# Side-chain replacements in a minibinder against an Smr domain-containing protein

The starting design is a helical minibinder of 88 residues, which lays its third and fourth helices across the strands and loops of an Smr domain-containing protein from Eubacteriales.

Target sequence: MINTTLRMIFTEDEIHRLTITEYKNKKAHIIVDVHGMKCSQVRRFINNIINSVRTAFQLMIIHGYNHGTAIKEMLADNFNNSNIIEKYQDAINYGITHILVG

Starting design: MKELEKVEEFIEALEEPLKSIFEEMFEKGEEILEEAIEEEDEEDDALFQWSSNFNIYTVPIFSEEEIPRKLADEFKQKVYAYAKKRIQ

Predicted complex (target, then binder):
Amino acid sequence: MINTTLRMIFTEDEIHRLTITEYKNKKAHIIVDVHGMKCSQVRRFINNIINSVRTAFQLMIIHGYNHGTAIKEMLADNFNNSNIIEKYQDAINYGITHILVG
Amino acid sequence: MKELEKVEEFIEALEEPLKSIFEEMFEKGEEILEEAIEEEDEEDDALFQWSSNFNIYTVPIFSEEEIPRKLADEFKQKVYAYAKKRIQ
């Protein structure tokens, strides 16, 4: 369901960045690897994911930090979407941000 | 090693089936750690690779087993301290 929806709007290269786990009676979990992307590209990509998935889910964004913290800072401070319930930094990896989508 | 003992104590305090689930996650985490140490020359790069791959492996398990975030984070932080010592 989520996989089919996202394949309708994303390129194959974008789909390869995603790992989607769906459960029958639980929130889905989506892992997205955005390393190497520019902040504007990440903003559009993540917003498209959040806006296209119509059910609550958890999002794990792998962005890194070795070549700058621009994506990390954008996600933490300059990224808003009405469907976001919570954003938080991973407890052990500075290059990972978690978003709970309602 | 004190960091290893803290991970073992955390896991030993859990009841089944969580105890077995966390044991398996720690064991896989050690495999991921050995790979990271072999593949990366710098300590920070190895630690980043390990923690990224460990999250990729464990997060679906935490979600499927409905493990509270506080418990998952506590486990991850103890394993991180262990991994950091192994890399140094």
């Amino acid at each position: 369901m989520i996989n089919t929806t996202l394949r309708m709007i994303f390129t194959e290269d974008e789909i390869h960045r995603l790992t989607i786990t769906e459960y029958k009676n639980k929130k889905a979990h989506i892992i997205v690897d955005v390393h190497g992307m520019k902040c504007s590209q990440v903003r559009r990509f993540i917003n498209n994911i959040i806006n296209s998935v119509r059910t609550a889910f958890q999002l794990m964004i792998i962005h890194g930090y070795n070549h700058g913290t621009a994506i990390k800072e954008m996600l933490a401070d300059n990224f808003n979407n009405s469907n976001i319930i919570e954003k938080y930094q991973d407890a052990i990896n500075y290059g990972i941000t978690h978003i709970l989508v309602g | 090693m004190k960091e290893l003992e803290k991970v073992e104590e955390f896991i030993e305090a859990l009841e089944e089936p969580l105890k077995s689930i966390f044991e398996e996650m720690f064991e896989k985490g050690e495999e991921i750690l050995e790979e990271a140490i072999e593949e990366e020359d710098e300590e920070d790069d190895a630690l980043f690779q390990w923690s990224s791959n460990f999250n990729i492996y464990t997060v679906p398990i935490f979600s499927e087993e409905e493990i509270p975030r506080k418990l998952a984070d506590e486990f991850k932080q103890k394993v991180y301290a262990y991994a950091k010592k192994r890399i140094q």

On binder helix 3, F48, W50 and S51 meet the target loops bearing Y65, I92 and N93, while N55, I56 and V59 cover the target's strands around H29, M60 and I62. The end of this helix reaches target Y23 and K26. From helix 4, R69 and K76 form salt bridges with target E86 and D90, respectively.

All structures and effects on binding described here are computed predictions, not laboratory measurements. Each mutant is made from, and compared with, the working design, meaning the best one so far.

## W50N

What happens when asparagine replaces the tryptophan at position 50 in helix 3?

The mutant comes out far behind in the prediction. W50 rests against target I92, and with asparagine there the binder cannot be placed reliably. A small polar amide probably cannot cover this hydrophobic loop residue as the broad indole ring does. W50 stays.

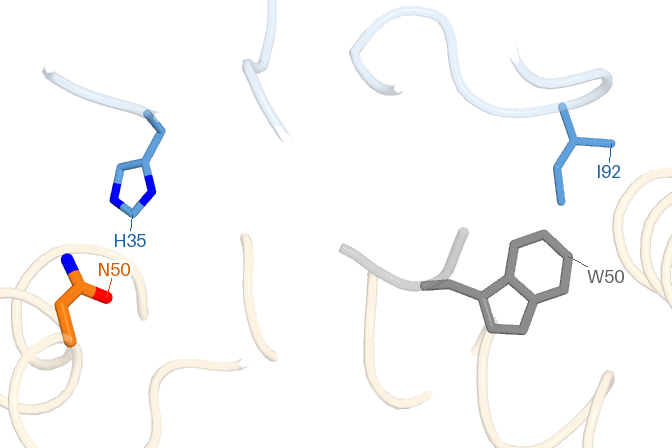
W50N laid onto the earlier design's pose, with the old side chain in gray, the new one in orange, and target H35 and I92 in blue. Dashes in these pictures mark polar contacts in a single prediction; the text counts only contacts that most of the models share.

## F48Y

Does adding a hydroxyl to the ring of F48, in helix 3, make a difference?

Predicted affinity is about the same. Tyrosine keeps the packing against target G64, Y65 and N93 and adds a hydrogen bond to H35, while binder S63 gains one to target Q58. These bonds may only repay the cost of taking polar groups out of water. The working design is unchanged.

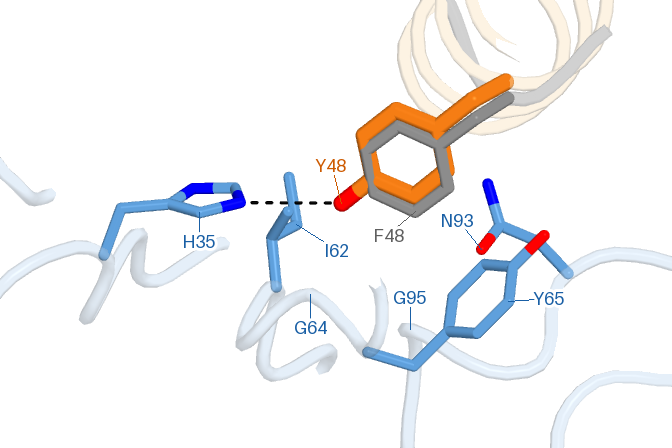
F48Y beside target H35, G64, Y65 and N93.

## K76Y

How does tyrosine fare in place of K76 on helix 4?

It is predicted to impair binding severely. Lysine pairs its charged tip with target D90 and lays its carbon chain against I92, whereas the mutant has no dependable pose. A rigid, neutral ring cannot form the salt bridge and may also fit poorly, so lysine is retained.

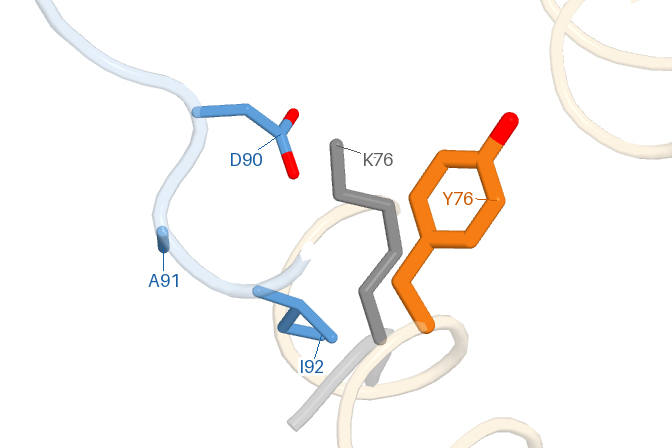
K76Y with target D90, A91 and I92.

## R69K

What follows from exchanging one positive residue for another at position 69 in helix 4?

The mutant is far inferior by the score. R69 forms a salt bridge with target E86 and lies against Y88, but with lysine the binder's placement becomes uncertain. Charge alone seems insufficient, perhaps because the site needs arginine's longer reach and flat guanidinium group. R69 remains.

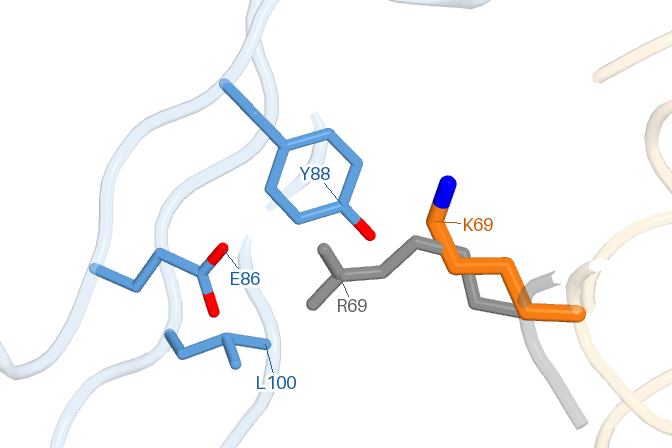
R69K near target E86, Y88 and L100.

## R69L

And if the same arginine becomes leucine?

Predicted affinity is much lower, and no trustworthy pose emerges. Leucine offers hydrocarbon surface that could suit target Y88, but it has no charge for E86. Together with the lysine result, this suggests that both shape and charge matter, and arginine is kept.

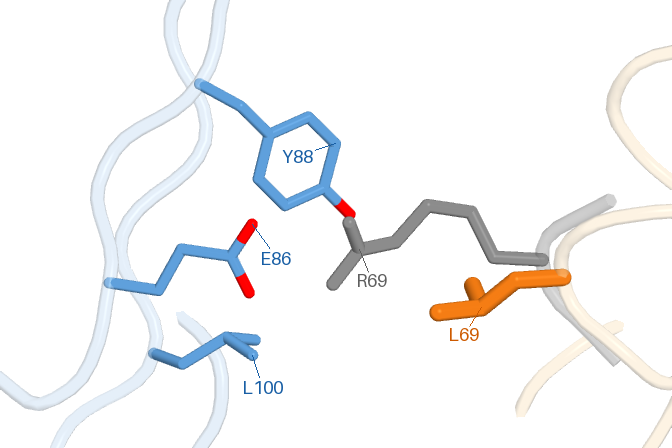
R69L superimposed on the earlier design's pose, with target E86, Y88 and L100.

## S51E

What does glutamate do in place of the serine at position 51 in helix 3?

It puts the mutant far behind in the prediction. S51 nestles against target I92 and N93 and hydrogen-bonds to the latter, while the mutant finds no convincing position. Glutamate is probably too long for this spot, and nearby target D90 may repel it. Serine stays.

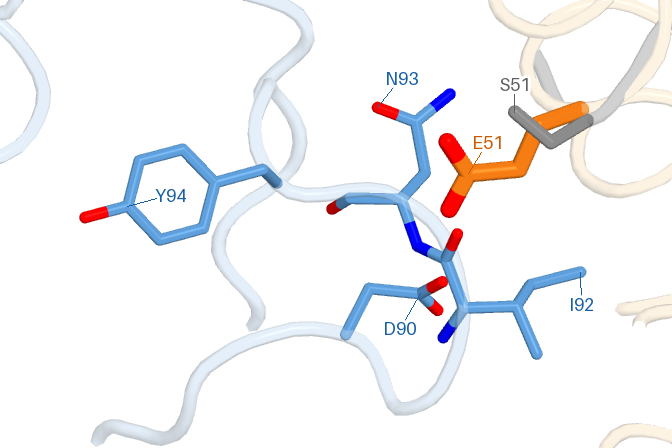
S51E overlaid on the earlier design's pose, next to target D90, I92 and N93.

## S52T

How does the design respond when the neighboring serine, S52, becomes threonine?

The replacement is predicted to improve binding greatly. Serine only grazes target N93 and I96, whereas threonine packs against I62 and hydrogen-bonds to N93. Its extra methyl group plausibly fills a small gap and holds the hydroxyl in a useful orientation. This mutant becomes the working design.

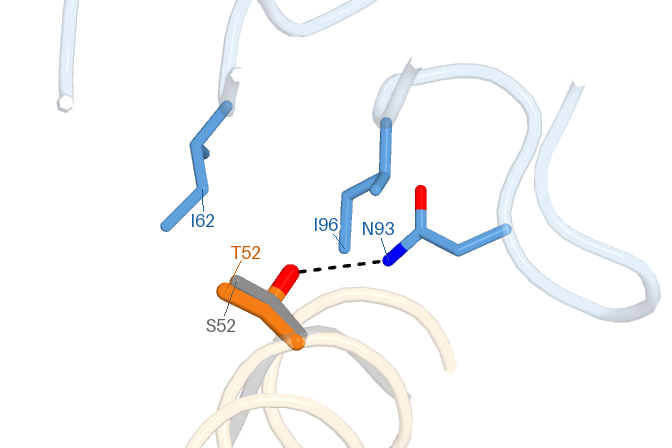
S52T among target I62, N93 and I96.

## I56F

What is the effect of an aromatic ring at position 56 in helix 3?

Predicted affinity is far lower. Isoleucine sits against target I62, but phenylalanine reaches to T19 and I31 instead. Binder F48 also loses its packing with target G64 and Y65, and binder P60 its backbone hydrogen bond to target Y23. The ring appears to unsettle the helix at both ends, and I56 is retained.

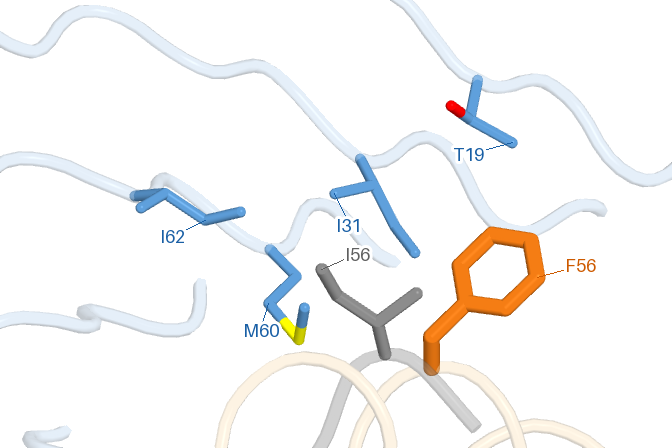
I56F with target T19, I31, M60 and I62.

## S63F

How does phenylalanine perform in place of S63, near the end of helix 3?

The mutant comes out roughly level in the prediction. Serine hardly reaches the target, while the ring lies against its Y23, K27, A28, H29 and Q58. Binder V59 gains contact with target H98, but binder E64 loses its backbone hydrogen bond to target K26. The gains and the loss may cancel, and the replacement is not carried forward.

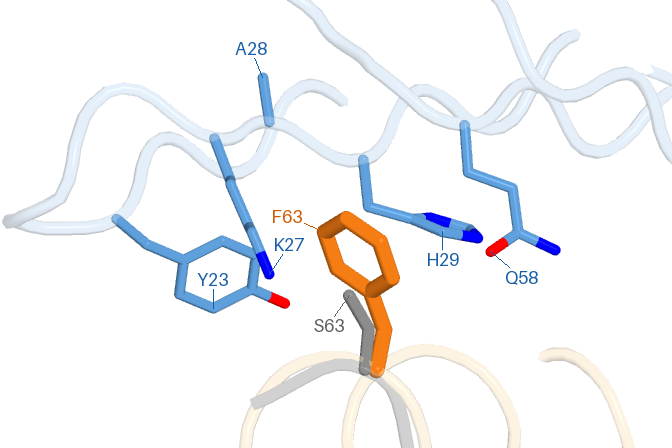
S63F beside target Y23, K27, A28, H29 and Q58.

## E64S + K76F

What comes of pairing serine at position 64 in helix 3 with phenylalanine at 76 in helix 4?

The pair is far inferior by the score and is set aside. S64 preserves the packing with target Y23 and the backbone hydrogen bond to K26. F76 still touches target I92 but gives up the salt bridge to D90. Binder I56 gains contact with target I31, and binder Q77 hydrogen-bonds to the backbone of target A91. The missing salt bridge is the likelier cause, though neither replacement is isolated.

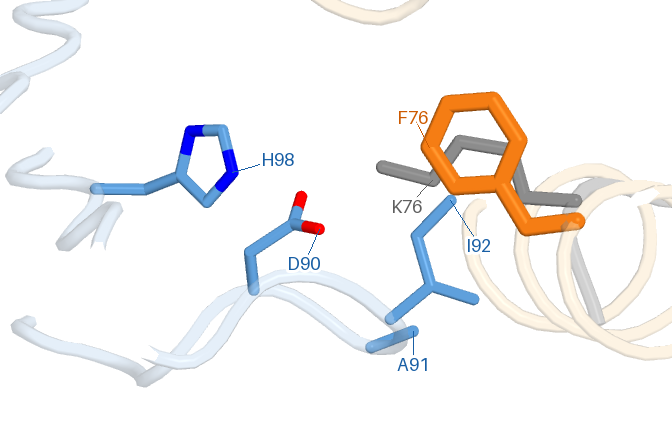
K76F near target D90, A91, I92 and H98.

## I56W + E64V

Where does a mutant with tryptophan at 56 and valine at 64, both in helix 3, stand?

It comes out behind in the prediction. W56 contacts target I31 in place of I62. V64 stays against target Y23 but loses the backbone hydrogen bond to K26, and binder P60 trades its bond to target Y23 for packing with H29. As with phenylalanine, a ring at 56 may shift the helix, although valine could contribute. Neither replacement is kept.

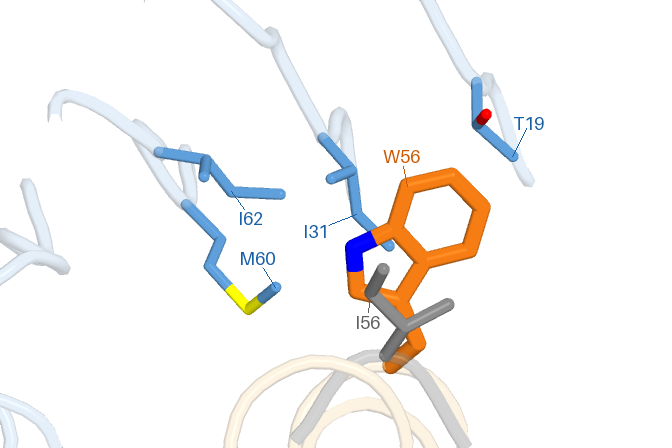
I56W among target T19, I31, M60 and I62.

## I56V + K76T

What if both helices receive a shorter side chain, valine at 56 and threonine at 76?

The combination is predicted to impair binding greatly. V56 only brushes target I31, M60 and I62, while T76 keeps contact with target I92 but cannot form the salt bridge to D90. Either loss could be responsible. New packing of binder V59 and P60 with target H98 and H29, respectively, does not compensate, and the working design stands.

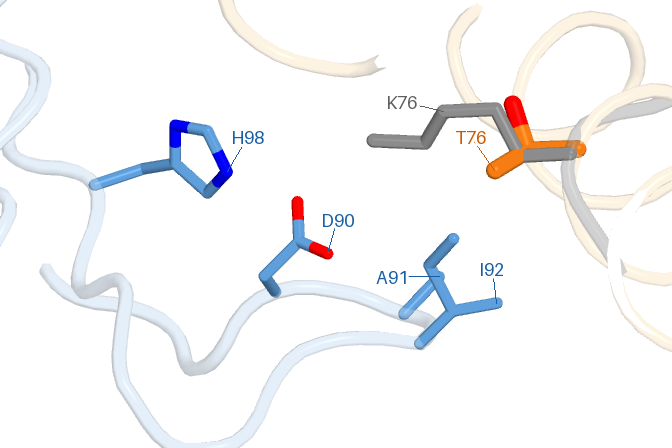
K76T with target D90, A91, I92 and H98.

## K76M

How does methionine compare with lysine when position 76 alone is changed?

Predicted affinity is lower. Methionine resembles lysine's flexible chain and still rests on target I92, but it has no charge to offer D90. This clean comparison suggests that the salt bridge itself contributes. The setback is smaller than with tyrosine, possibly because methionine fits the space better. K76 stays.

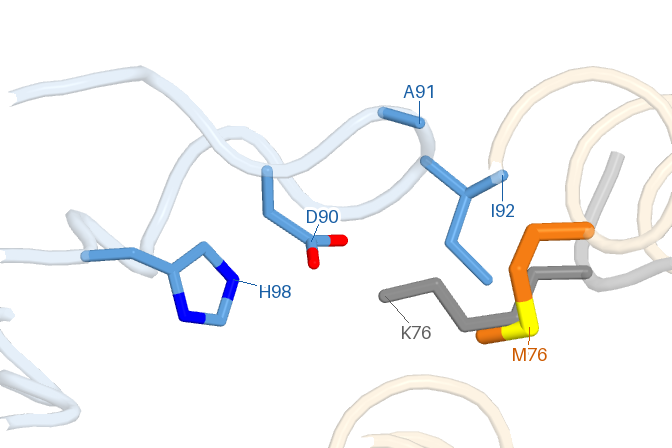
K76M beside target D90, A91, I92 and H98.

## N55T + R69L

What results from threonine at position 55 in helix 3 together with leucine at 69 in helix 4?

This mutant falls far behind in the prediction and is dropped. T55 still packs with target M60 and I96 but lacks asparagine's hydrogen bond to D90. L69 touches target Y88 without bridging to E86. Binder T52 and I56 both leave target I62, with I56 now meeting target I31 and M60, and binder F48 loses target G64. Since R69L alone is already very costly, the share due to N55T is unclear.

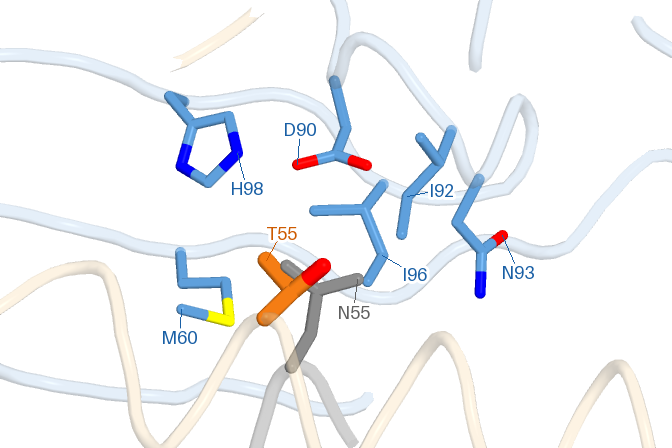
N55T near target M60, D90 and I96.

## F48H

What does histidine bring to position 48 in helix 3?

The mutant is inferior by the score. Phenylalanine spans target G64, Y65 and N93, whereas histidine holds on to Y65 alone. Its smaller, more polar ring seems less able to connect the two target loops, so it is not adopted.

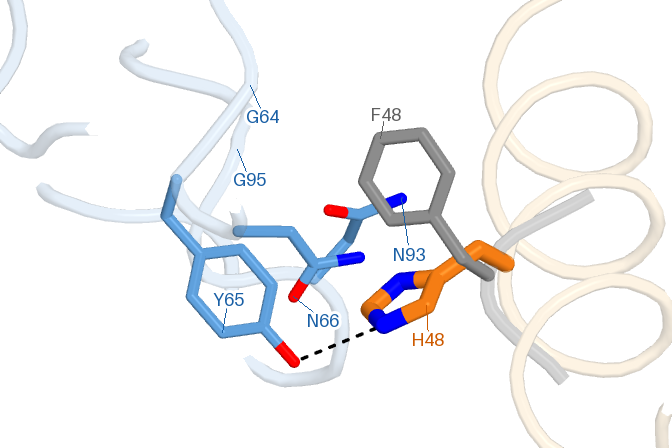
F48H with target G64, Y65 and N93.

## D73L

How does the design fare when D73 in helix 4 becomes leucine?

Predicted affinity is much lower. Aspartate lies against target A91, and the mutant cannot be positioned with any certainty. The contacts do not explain this, since leucine would seem a reasonable partner for alanine. D73 is retained.

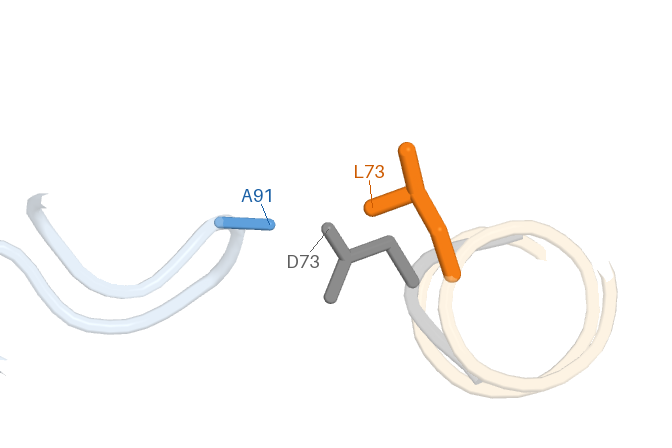
D73L next to target A91.

## F48Y + Q77I

What happens when tyrosine at 48 in helix 3 is combined with isoleucine at 77 in helix 4?

The pair comes out ahead in the prediction. Y48 again hydrogen-bonds to target H35 while packing with G64, Y65 and N93. Where glutamine only skims target A91 and I92, I77 settles against A91, and binder V59 gains contact with target H98. The neutral result for F48Y alone points toward the hydrophobic contact of I77, but that mutant lacks T52, so the credit is uncertain. Both replacements enter the working design.

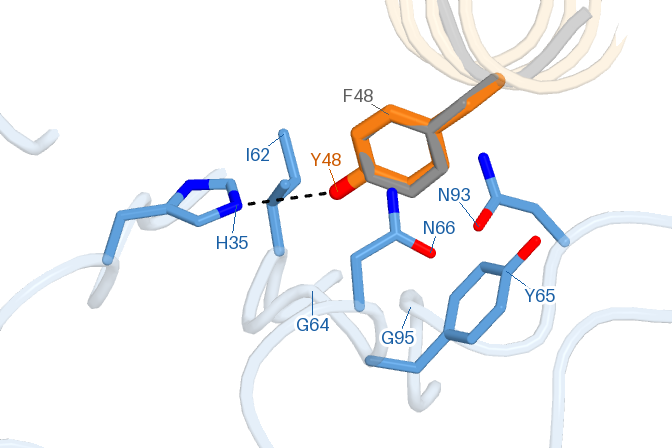
F48Y among target H35, G64, Y65 and N93.

## V59F + E64K

What is the effect of phenylalanine at 59 and lysine at 64, both in helix 3?

Together they are predicted to improve binding. Like valine, F59 contacts target H29 and M60, but it exchanges H98 for I31 and Q58. K64 keeps the packing with target Y23 and the backbone hydrogen bond to K26. Broader coverage of the strands by the ring is a plausible reason, though the charge reversal may also matter. Both are carried forward.

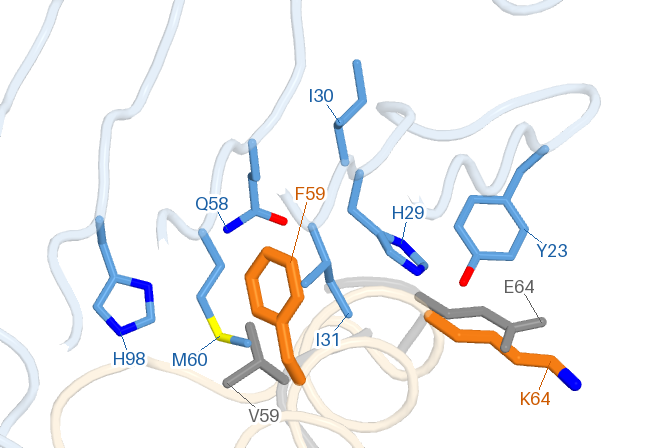
V59F + E64K with target Y23, H29, I31, Q58 and M60.

## Y48G + F59I

How does helix 3 perform with glycine at 48 and isoleucine at 59?

The mutant is far inferior by the score. Lacking a side chain, G48 loses the hydrogen bond to target H35 and scarcely meets Y65 and N93. I59 retains target H29 and M60 but not I31 or Q58. Binder P60 also parts from target H29, and binder S63 loses its hydrogen bond to target Q58. Removing either ring could account for the result, and glycine may also destabilize the helix. Neither replacement is kept.

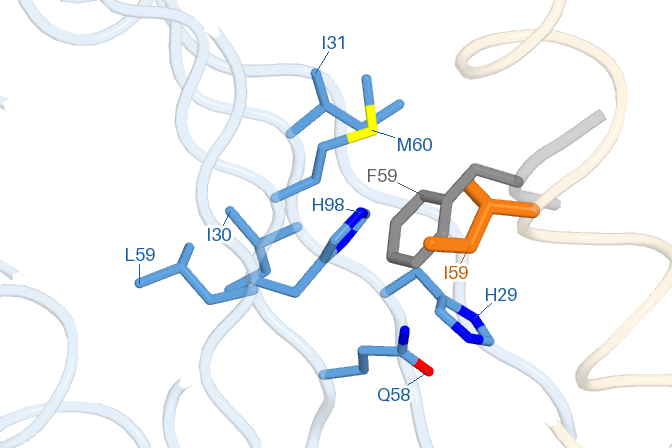
F59I beside target H29, I31, Q58 and M60.

## S52T + F48Y + Q77I + V59F + E64K

The best design overall carries these five replacements. It comes out far ahead of the start in the prediction, and its interface is modelled with confidence.

Final design: MKELEKVEEFIEALEEPLKSIFEEMFEKGEEILEEAIEEEDEEDDALYQWSTNFNIYTFPIFSKEEIPRKLADEFKIKVYAYAKKRIQ

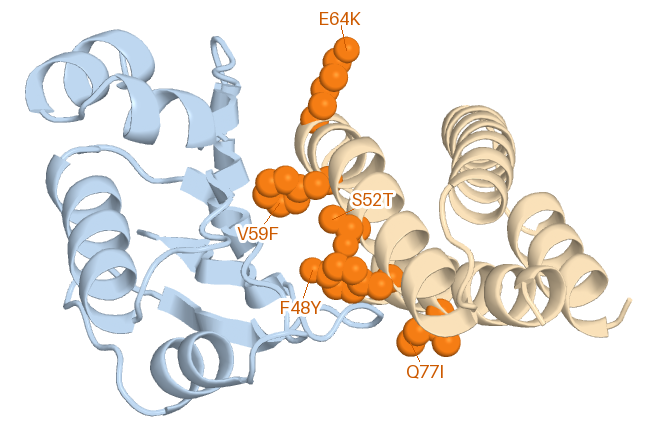
The whole final complex, with the target in pale blue, the binder in pale orange, and side chains that differ from the start as orange spheres.

## What this target wants from a binder

Along binder helix 3, the predictions favor large aromatic residues at the target's loops: tyrosine or phenylalanine at 48 against Y65 and N93, and tryptophan at 50 against I92. The middle of the helix appears to need a closer fit, with a small serine at 51, threonine at 52 to reach both target I62 and N93, and isoleucine at 56 over target I62. Asparagine at 55 bonds to target D90 and phenylalanine at 59 covers the strands, though both are judged only from paired replacements. Position 64 keeps its contacts with several different side chains.

On helix 4, the predictions favor arginine at 69 for target E86 and Y88, lysine at 76 for target D90 and I92, and aspartate at 73. Isoleucine at 77, against target A91, is favored in combination with binder Y48.

They weigh against removing either of these salt bridges, substituting lysine at 69 or leucine at 73, shrinking the aromatic residues, and placing glutamate at 51 or a ring at 56. Extra contacts alone, as with S63F, need not raise predicted affinity.